Side-chain substitutions in a minibinder against a YybH family protein

The target was a YybH family protein from Noviherbaspirillum: MFNKIILSSAFLALSGCASIEMSDAGVRQGMSAFQEAFNRQDSPSLAMVYAEDARLMPSNVPMLAGRAGIQSFWQARFNQGLSHIEKTPIEIQMLGLTAIEMSRYVVTVGERKVQGKDILVWRQGTDGKWRIVADIWNNDHPL

The starting design was an 83-residue minibinder: SDEEEALRRVRAAMEELARNPNDPDARQRVRDAVRDAGGSESQINEAVRAAQLAKAEEVVRQAMYRLGFSEEDQRRVLEALRQ

The site consisted mostly of target strands, where the hydrophobic M57, I100, M102, I119 and I136 lay among charged residues such as R55, E91 and K117. The binder covered it with helices 3 and 4 and the loop between them. Binder R27, in helix 2, and E41, N45 and V48, early in helix 3, reached the target loops carrying G96, L97 and T126.

All structures and outcomes here were computed, not measured. Each candidate was made from the parent, meaning the best design up to that point, and every substitution was in the binder.

The first candidate combined Q52L and V60Y in helix 3, where Q52 had rested on target L95 and V60 on target I100. The pair was predicted to be strongly affinity-reducing. Y60 reached target I100, I119 and V121, but L52 only grazed the target, and the binder shifted, breaking the contacts that its R27, E41 and N45 had made with the target loops. The tyrosine may have been too bulky, although its effect could not be separated from that of the leucine.

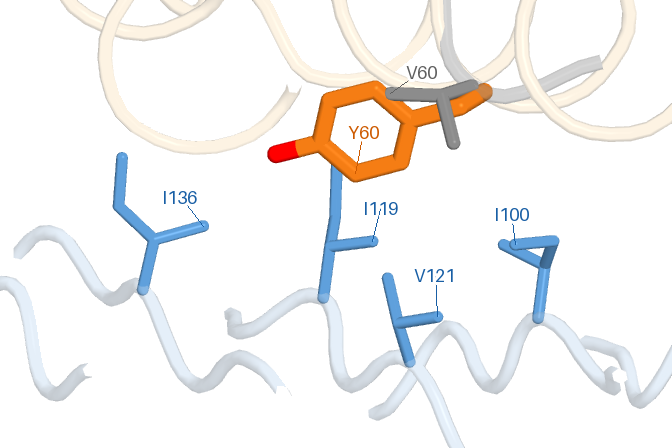
V60Y is shown with the old side chain in gray, the new one in orange, and target I100, I119, V121 and I136 in blue. Here and below, any dashes link polar atoms that lie close in one sampled model; some don't hold up in repeat predictions, and the text doesn't count them.

D73T replaced a helix 4 aspartate that lay against target I136 and hydrogen-bonded to target N138. Engineered into the parent, it greatly loosened predicted binding. T73 found no lasting partner, and the binder moved. A threonine, branched close to the backbone, probably could not reproduce the reach and hydrogen bonding of the carboxylate.

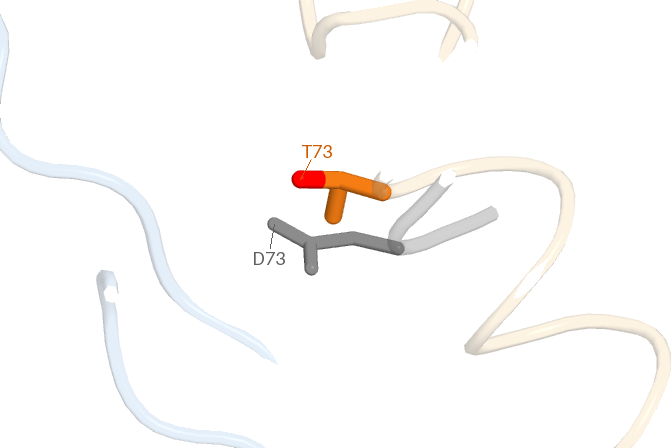
D73T is shown with the parent laid onto the candidate's pose.

Next came L67T with R76V. L67, late in helix 3, had nestled among target M102, K117 and I119, while R76 in helix 4 lay on target M57. With both in place, the binder was predicted to underperform the parent. V76 still met target M57, but T67 lost target I119, and binder A63 and R66 came away from target M102. A shorter, more polar residue at 67 plausibly left this hydrophobic patch underfilled, though R76V may have contributed.

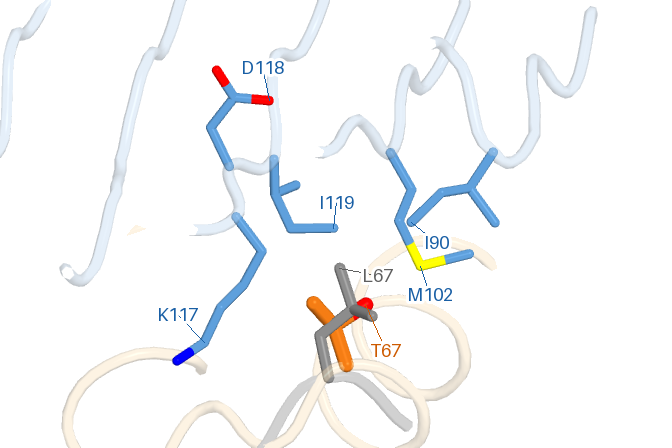
L67T is shown beside target I90, M102, K117 and I119.

L67K changed the same leucine, together with Q83I at the C-terminus, where the glutamine had hydrogen-bonded to target R55 and the backbone of target D53. In silico, affinity declined steeply relative to the parent. In a shifted pose, K67 kept only target M102, and I83 made little contact. A positive charge on hydrophobic surface beside target K117 was a likely liability, but the lost terminal hydrogen bonds could also have mattered.

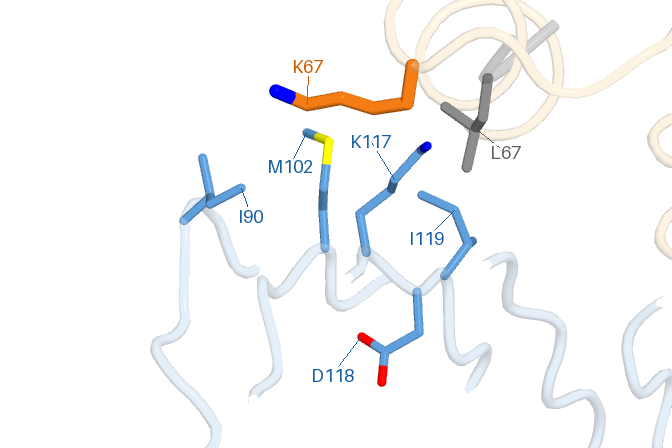
L67K is shown with target I90, M102, K117 and I119.

L67R then altered that leucine alone, in its place among target M102, K117 and I119. The prediction classed it as affinity-reducing. R67 merely brushed target I90, K117 and I119, and the binder slid to another pose. Together with the threonine and lysine candidates, this suggested that the patch preferred a nonpolar side chain to a polar or charged one.

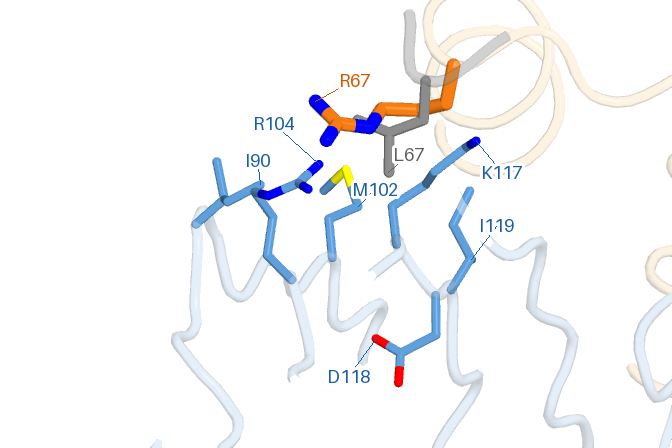
L67R is shown near target I90, M102, R104, K117 and I119.

E79H exchanged a helix 4 glutamate that formed a salt bridge with target R55. Introduced into the parent, it weakened modelled binding. H79 held no consistent contact, and the pose changed. The likely cost was giving up an interaction with the target's arginine and getting nothing at that position in return.

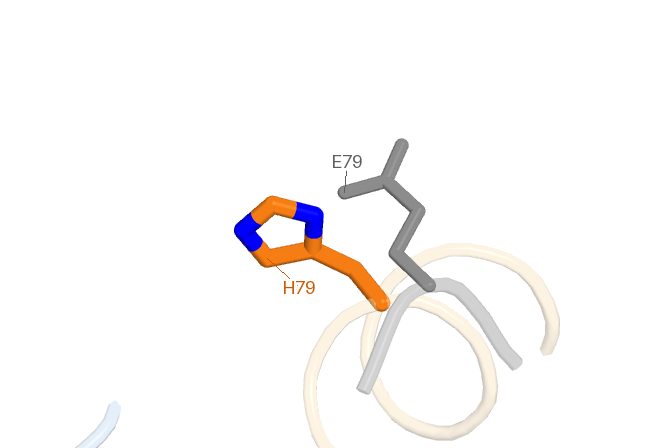
E79H is shown with the parent superposed on the candidate's pose.

F69T fell in the loop between helices 3 and 4, where the phenylalanine lay across target K117, D118 and I119 on one strand and I136, W137 and N138 on another. With threonine there, the binder was expected to fall far short of the parent. No reliable bound arrangement emerged, so there were no new contacts to inspect. The broad aromatic ring probably served as an anchor that a small polar side chain could not replace.

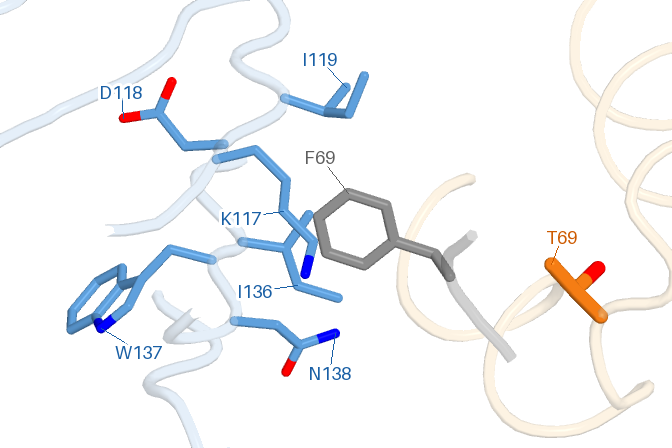
F69T is laid onto the parent's pose, with target K117 to I119 and I136 to N138.

R76K swapped one positive side chain for another at the helix 4 position resting on target M57. Computed affinity improved over the parent, and this candidate became the new parent. K76 still lay on target M57, while binder R27 gained a salt bridge with target E21. Lysine's slimmer chain may have suited the methionine better than a broad guanidinium group, but the local contacts did not explain the gain.

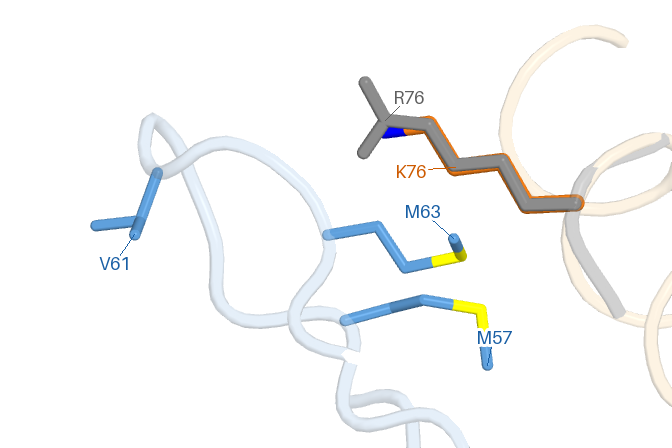
R76K is shown beside target M57, V61 and M63.

On the K76 background, F69H was paired with D73S. F69 still spanned the strands bearing target I119 and I136, and D73 touched target I136. The combination was predicted to be strongly affinity-reducing. H69 retained only target I136, S73 had no stable contact, and the binder was displaced. Histidine, though aromatic, was probably too small and polar to stand in for phenylalanine, but the serine may have shared the blame.

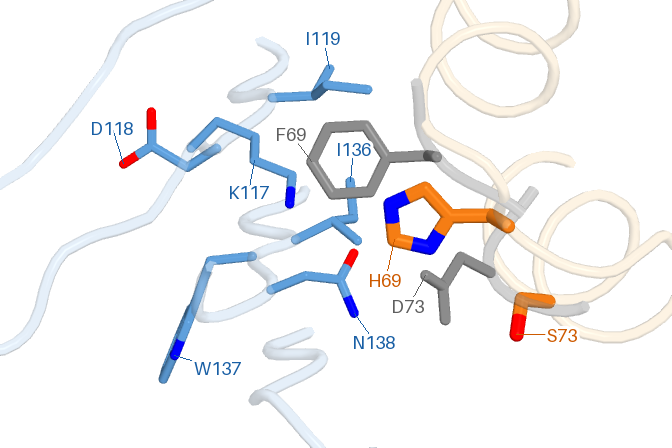
F69H and D73S are shown with target K117 to I119 and I136 to N138.

Another candidate joined R66F to Q83D. R66 in helix 3 had formed a salt bridge with target E91 and leaned on target M102, whereas Q83 only skimmed target R55 in this parent. Together, the substitutions loosened predicted binding considerably. F66 kept target M102 and D83 paired with target R55, but the bridge to target E91 vanished, as did contacts with target G96 and L97. A salt bridge at a potentially mobile chain end apparently did not make up for those losses.

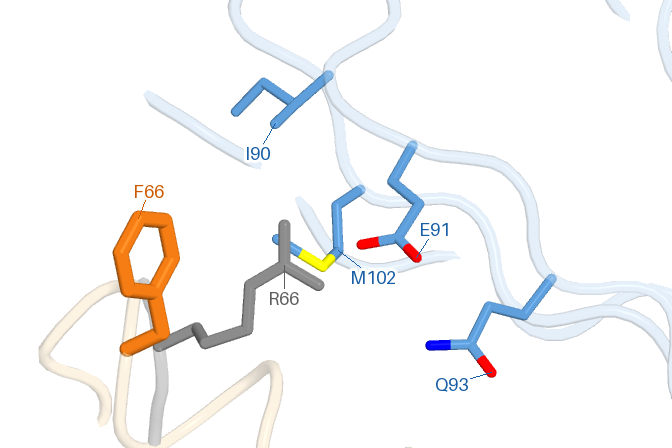
R66F is shown near target I90, E91, Q93 and M102.

R66D, made alone, reversed the charge of the residue facing target E91 and M102. With it in place, the binder underperformed the parent in the prediction. D66 held neither partner, and the pose moved. A short acidic side chain would be expected to repel the target's glutamate and fall short of its methionine. Both replacements at 66 thus pointed to the value of arginine's charge pairing.

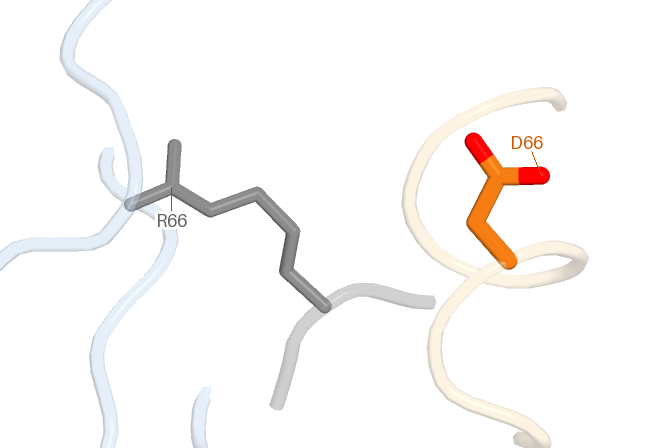
R66D is shown with the parent overlaid on the candidate's pose.

V77M lengthened a helix 4 side chain that sat on target M57 and I136. In silico, affinity declined relative to the parent. M77 added target V121 and A134, but the binder shifted, and its R27, N45 and V48 left target G96 and L97. The extra length may have levered the binder out of position, so that richer contact in one place cost contact in another.

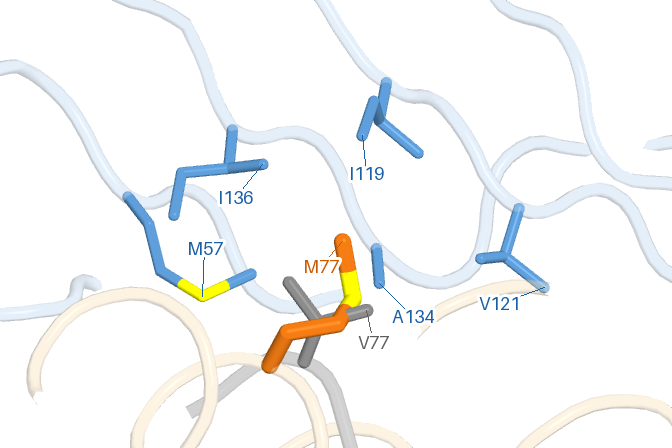
V77M is shown among target M57, I119, V121, A134 and I136.

Q52R and K55Q changed two helix 3 residues that both rested on target L95. The computed classification was affinity-reducing. Both new side chains still reached that leucine, yet the pose changed, and binder R27, V48 and R66 lost their packing against target G96, L97 and M102, respectively. The contacts at the substituted positions offered no clear reason.

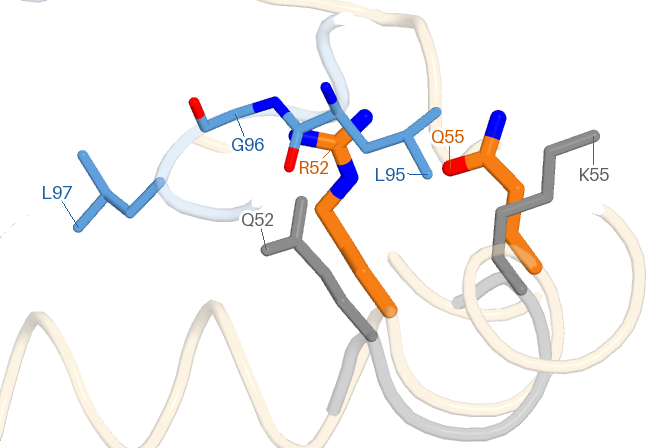
Q52R and K55Q are shown beside target L95, G96 and L97.

V59M was combined with E79W. V59 in helix 3 had touched target Q93 and I100, and E79 in helix 4 had its salt bridge with target R55. Engineered into the parent, the pair tightened predicted binding, and both were carried forward with K76. M59 kept the valine's partners and added target L95, while W79 lay against target R55 and M63, with no contacts lost elsewhere.

Flexible methionine plausibly reached spare hydrophobic surface without moving its helix. Tryptophan can lie flat against an arginine and also pack well with a methionine, so it may have compensated for the salt bridge where histidine had not. Neither substitution was tried alone, so the credit belonged to the pair.

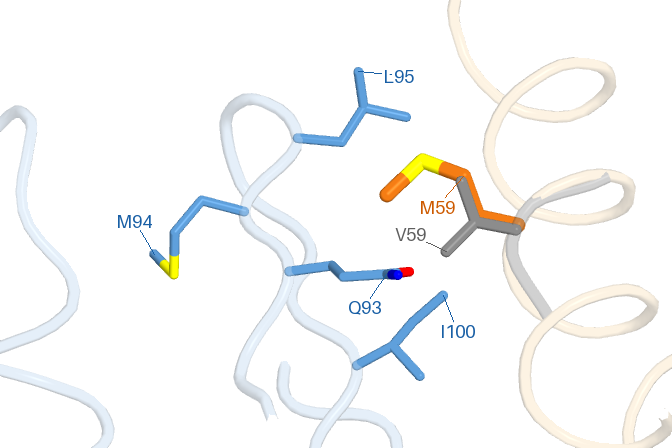
V59M is shown with target Q93, M94, L95 and I100.

In this new parent, A80M enlarged a helix 4 alanine that sat against target R55. With methionine there, the binder was predicted to underperform the parent by a wide margin. M80 reached target V133 and A134 as well as R55, but binder D73 lost its hydrogen bond to target N138. The added bulk may have disturbed the seating of helix 4, though the contact changes were modest for so large a drop.

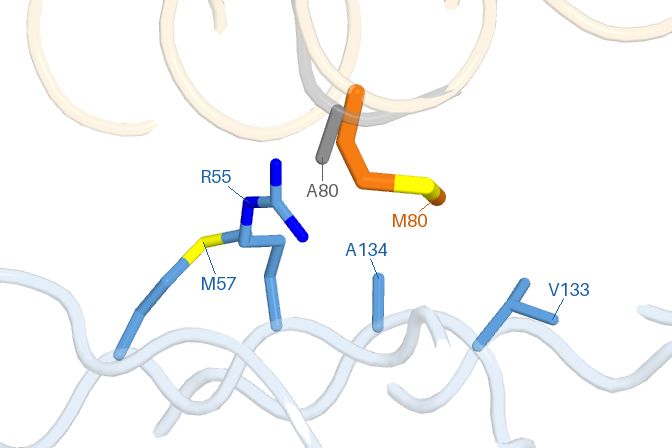
A80M is shown near target R55, M57, V133 and A134.

M59F and V77W placed an aromatic ring on each of helices 3 and 4. M59 had contacted target Q93, L95 and I100, and V77 target M57 and I136. Modelled affinity fell far below that of the parent. F59 traded target L95 for E91, W77 spread onto target I119, A134 and D135, and the repositioned binder lost contacts with the target loops. Crowding at 77 would agree with the V77M result, although the phenylalanine could have added to the damage.

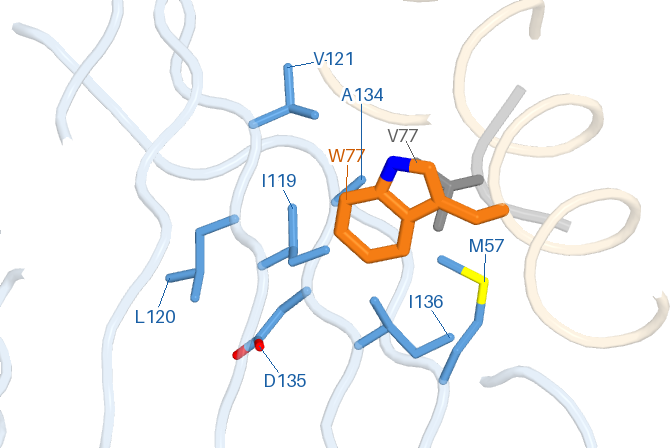
V77W is shown among target M57, I119, V121, A134, D135 and I136.

V60Y appeared again, now with K76V. V60 had rested on target I100, and K76 by this stage touched both target M57 and M63. The prediction classed the pair as strongly affinity-reducing, and the binder could not be placed on the target with any certainty. Both candidates containing Y60 had fared very poorly, which hinted at limited room over target I100, but neither isolated that substitution.

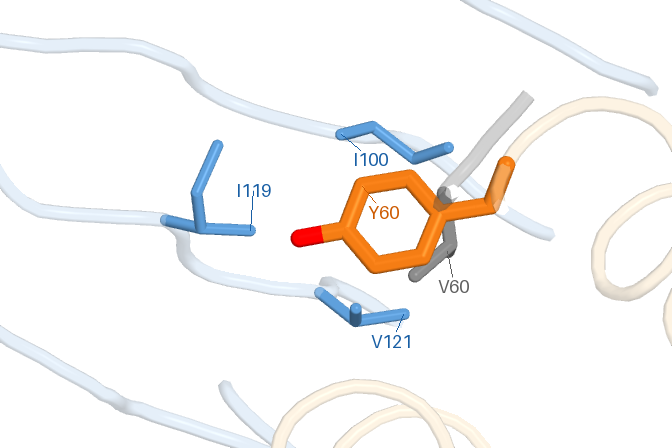
V60Y is laid onto the parent's pose beside target I100, I119 and V121.

F69L came with L81I. The loop residue F69 had bridged the strands around target I119 and I136, while L81 in helix 4 had only glancing contact with target V121. Built into the parent, these substitutions greatly weakened predicted binding, and no dependable pose was found. As with threonine and histidine, the likeliest cause was loss of the phenyl ring, suggesting that hydrophobicity alone was insufficient at 69. An effect of L81I could not be excluded.

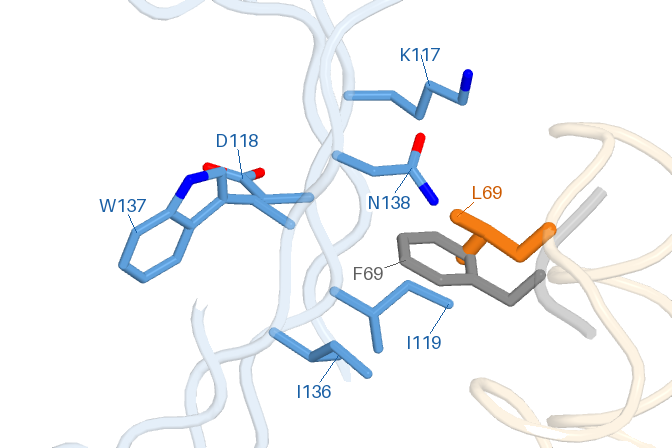
F69L is shown with target K117 to I119 and I136 to N138.

P21W replaced a binder loop proline that scarcely reached target L95. In silico, affinity dropped sharply relative to the parent. W21 settled on target L95 and G96, but the binder shifted, and its R27, E41 and N45 left target G96, T126 and L97. The large ring may have competed for surface already in use, or removing the proline may have changed the shape of the binder's loop.

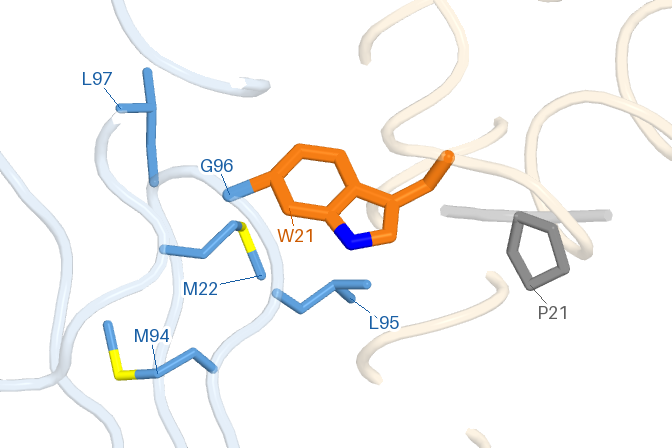
P21W is shown near target M22, M94, L95, G96 and L97, with the parent laid onto the candidate's pose.

The best design overall carried V59M, R76K and E79W. It was predicted to bind far better than the starting design, with a confidently modelled interface.

Its sequence was: SDEEEALRRVRAAMEELARNPNDPDARQRVRDAVRDAGGSESQINEAVRAAQLAKAEEMVRQAMYRLGFSEEDQRKVLWALRQ

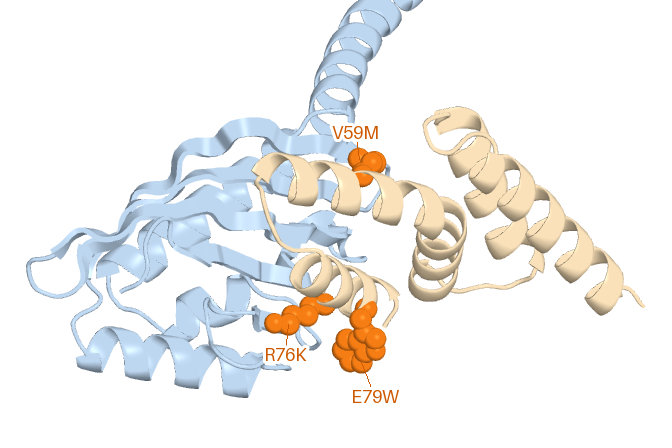
The whole final complex is shown with the target in pale blue, the binder in pale orange, and the V59M, R76K and E79W side chains as orange spheres.

Against this target, the predictions favored a closely fitted hydrophobic center on the strands. That meant phenylalanine at binder position 69, across the strands bearing target I119 and I136, and leucine at 67, against target M102 and I119. Beside these, they favored arginine at 66 to pair with target E91, and aspartate at 73, next to target I136 and N138. The predicted gains lay around this center: lysine at 76 on target M57 and, as a pair, methionine at 59 reaching target L95 with tryptophan at 79 on target R55 and M63.

The predictions disfavored smaller residues at binder position 69, polar or charged ones at 67, loss of the positive charge at 66, and short hydroxyl side chains at 73. They also argued for keeping binder P21, V77, A80 and probably V60 compact. Larger side chains there often touched more of the target locally while costing contacts elsewhere, most often at target G96, L97 and T126. The favored binder extended its packing while keeping hold of both the strands and those loops.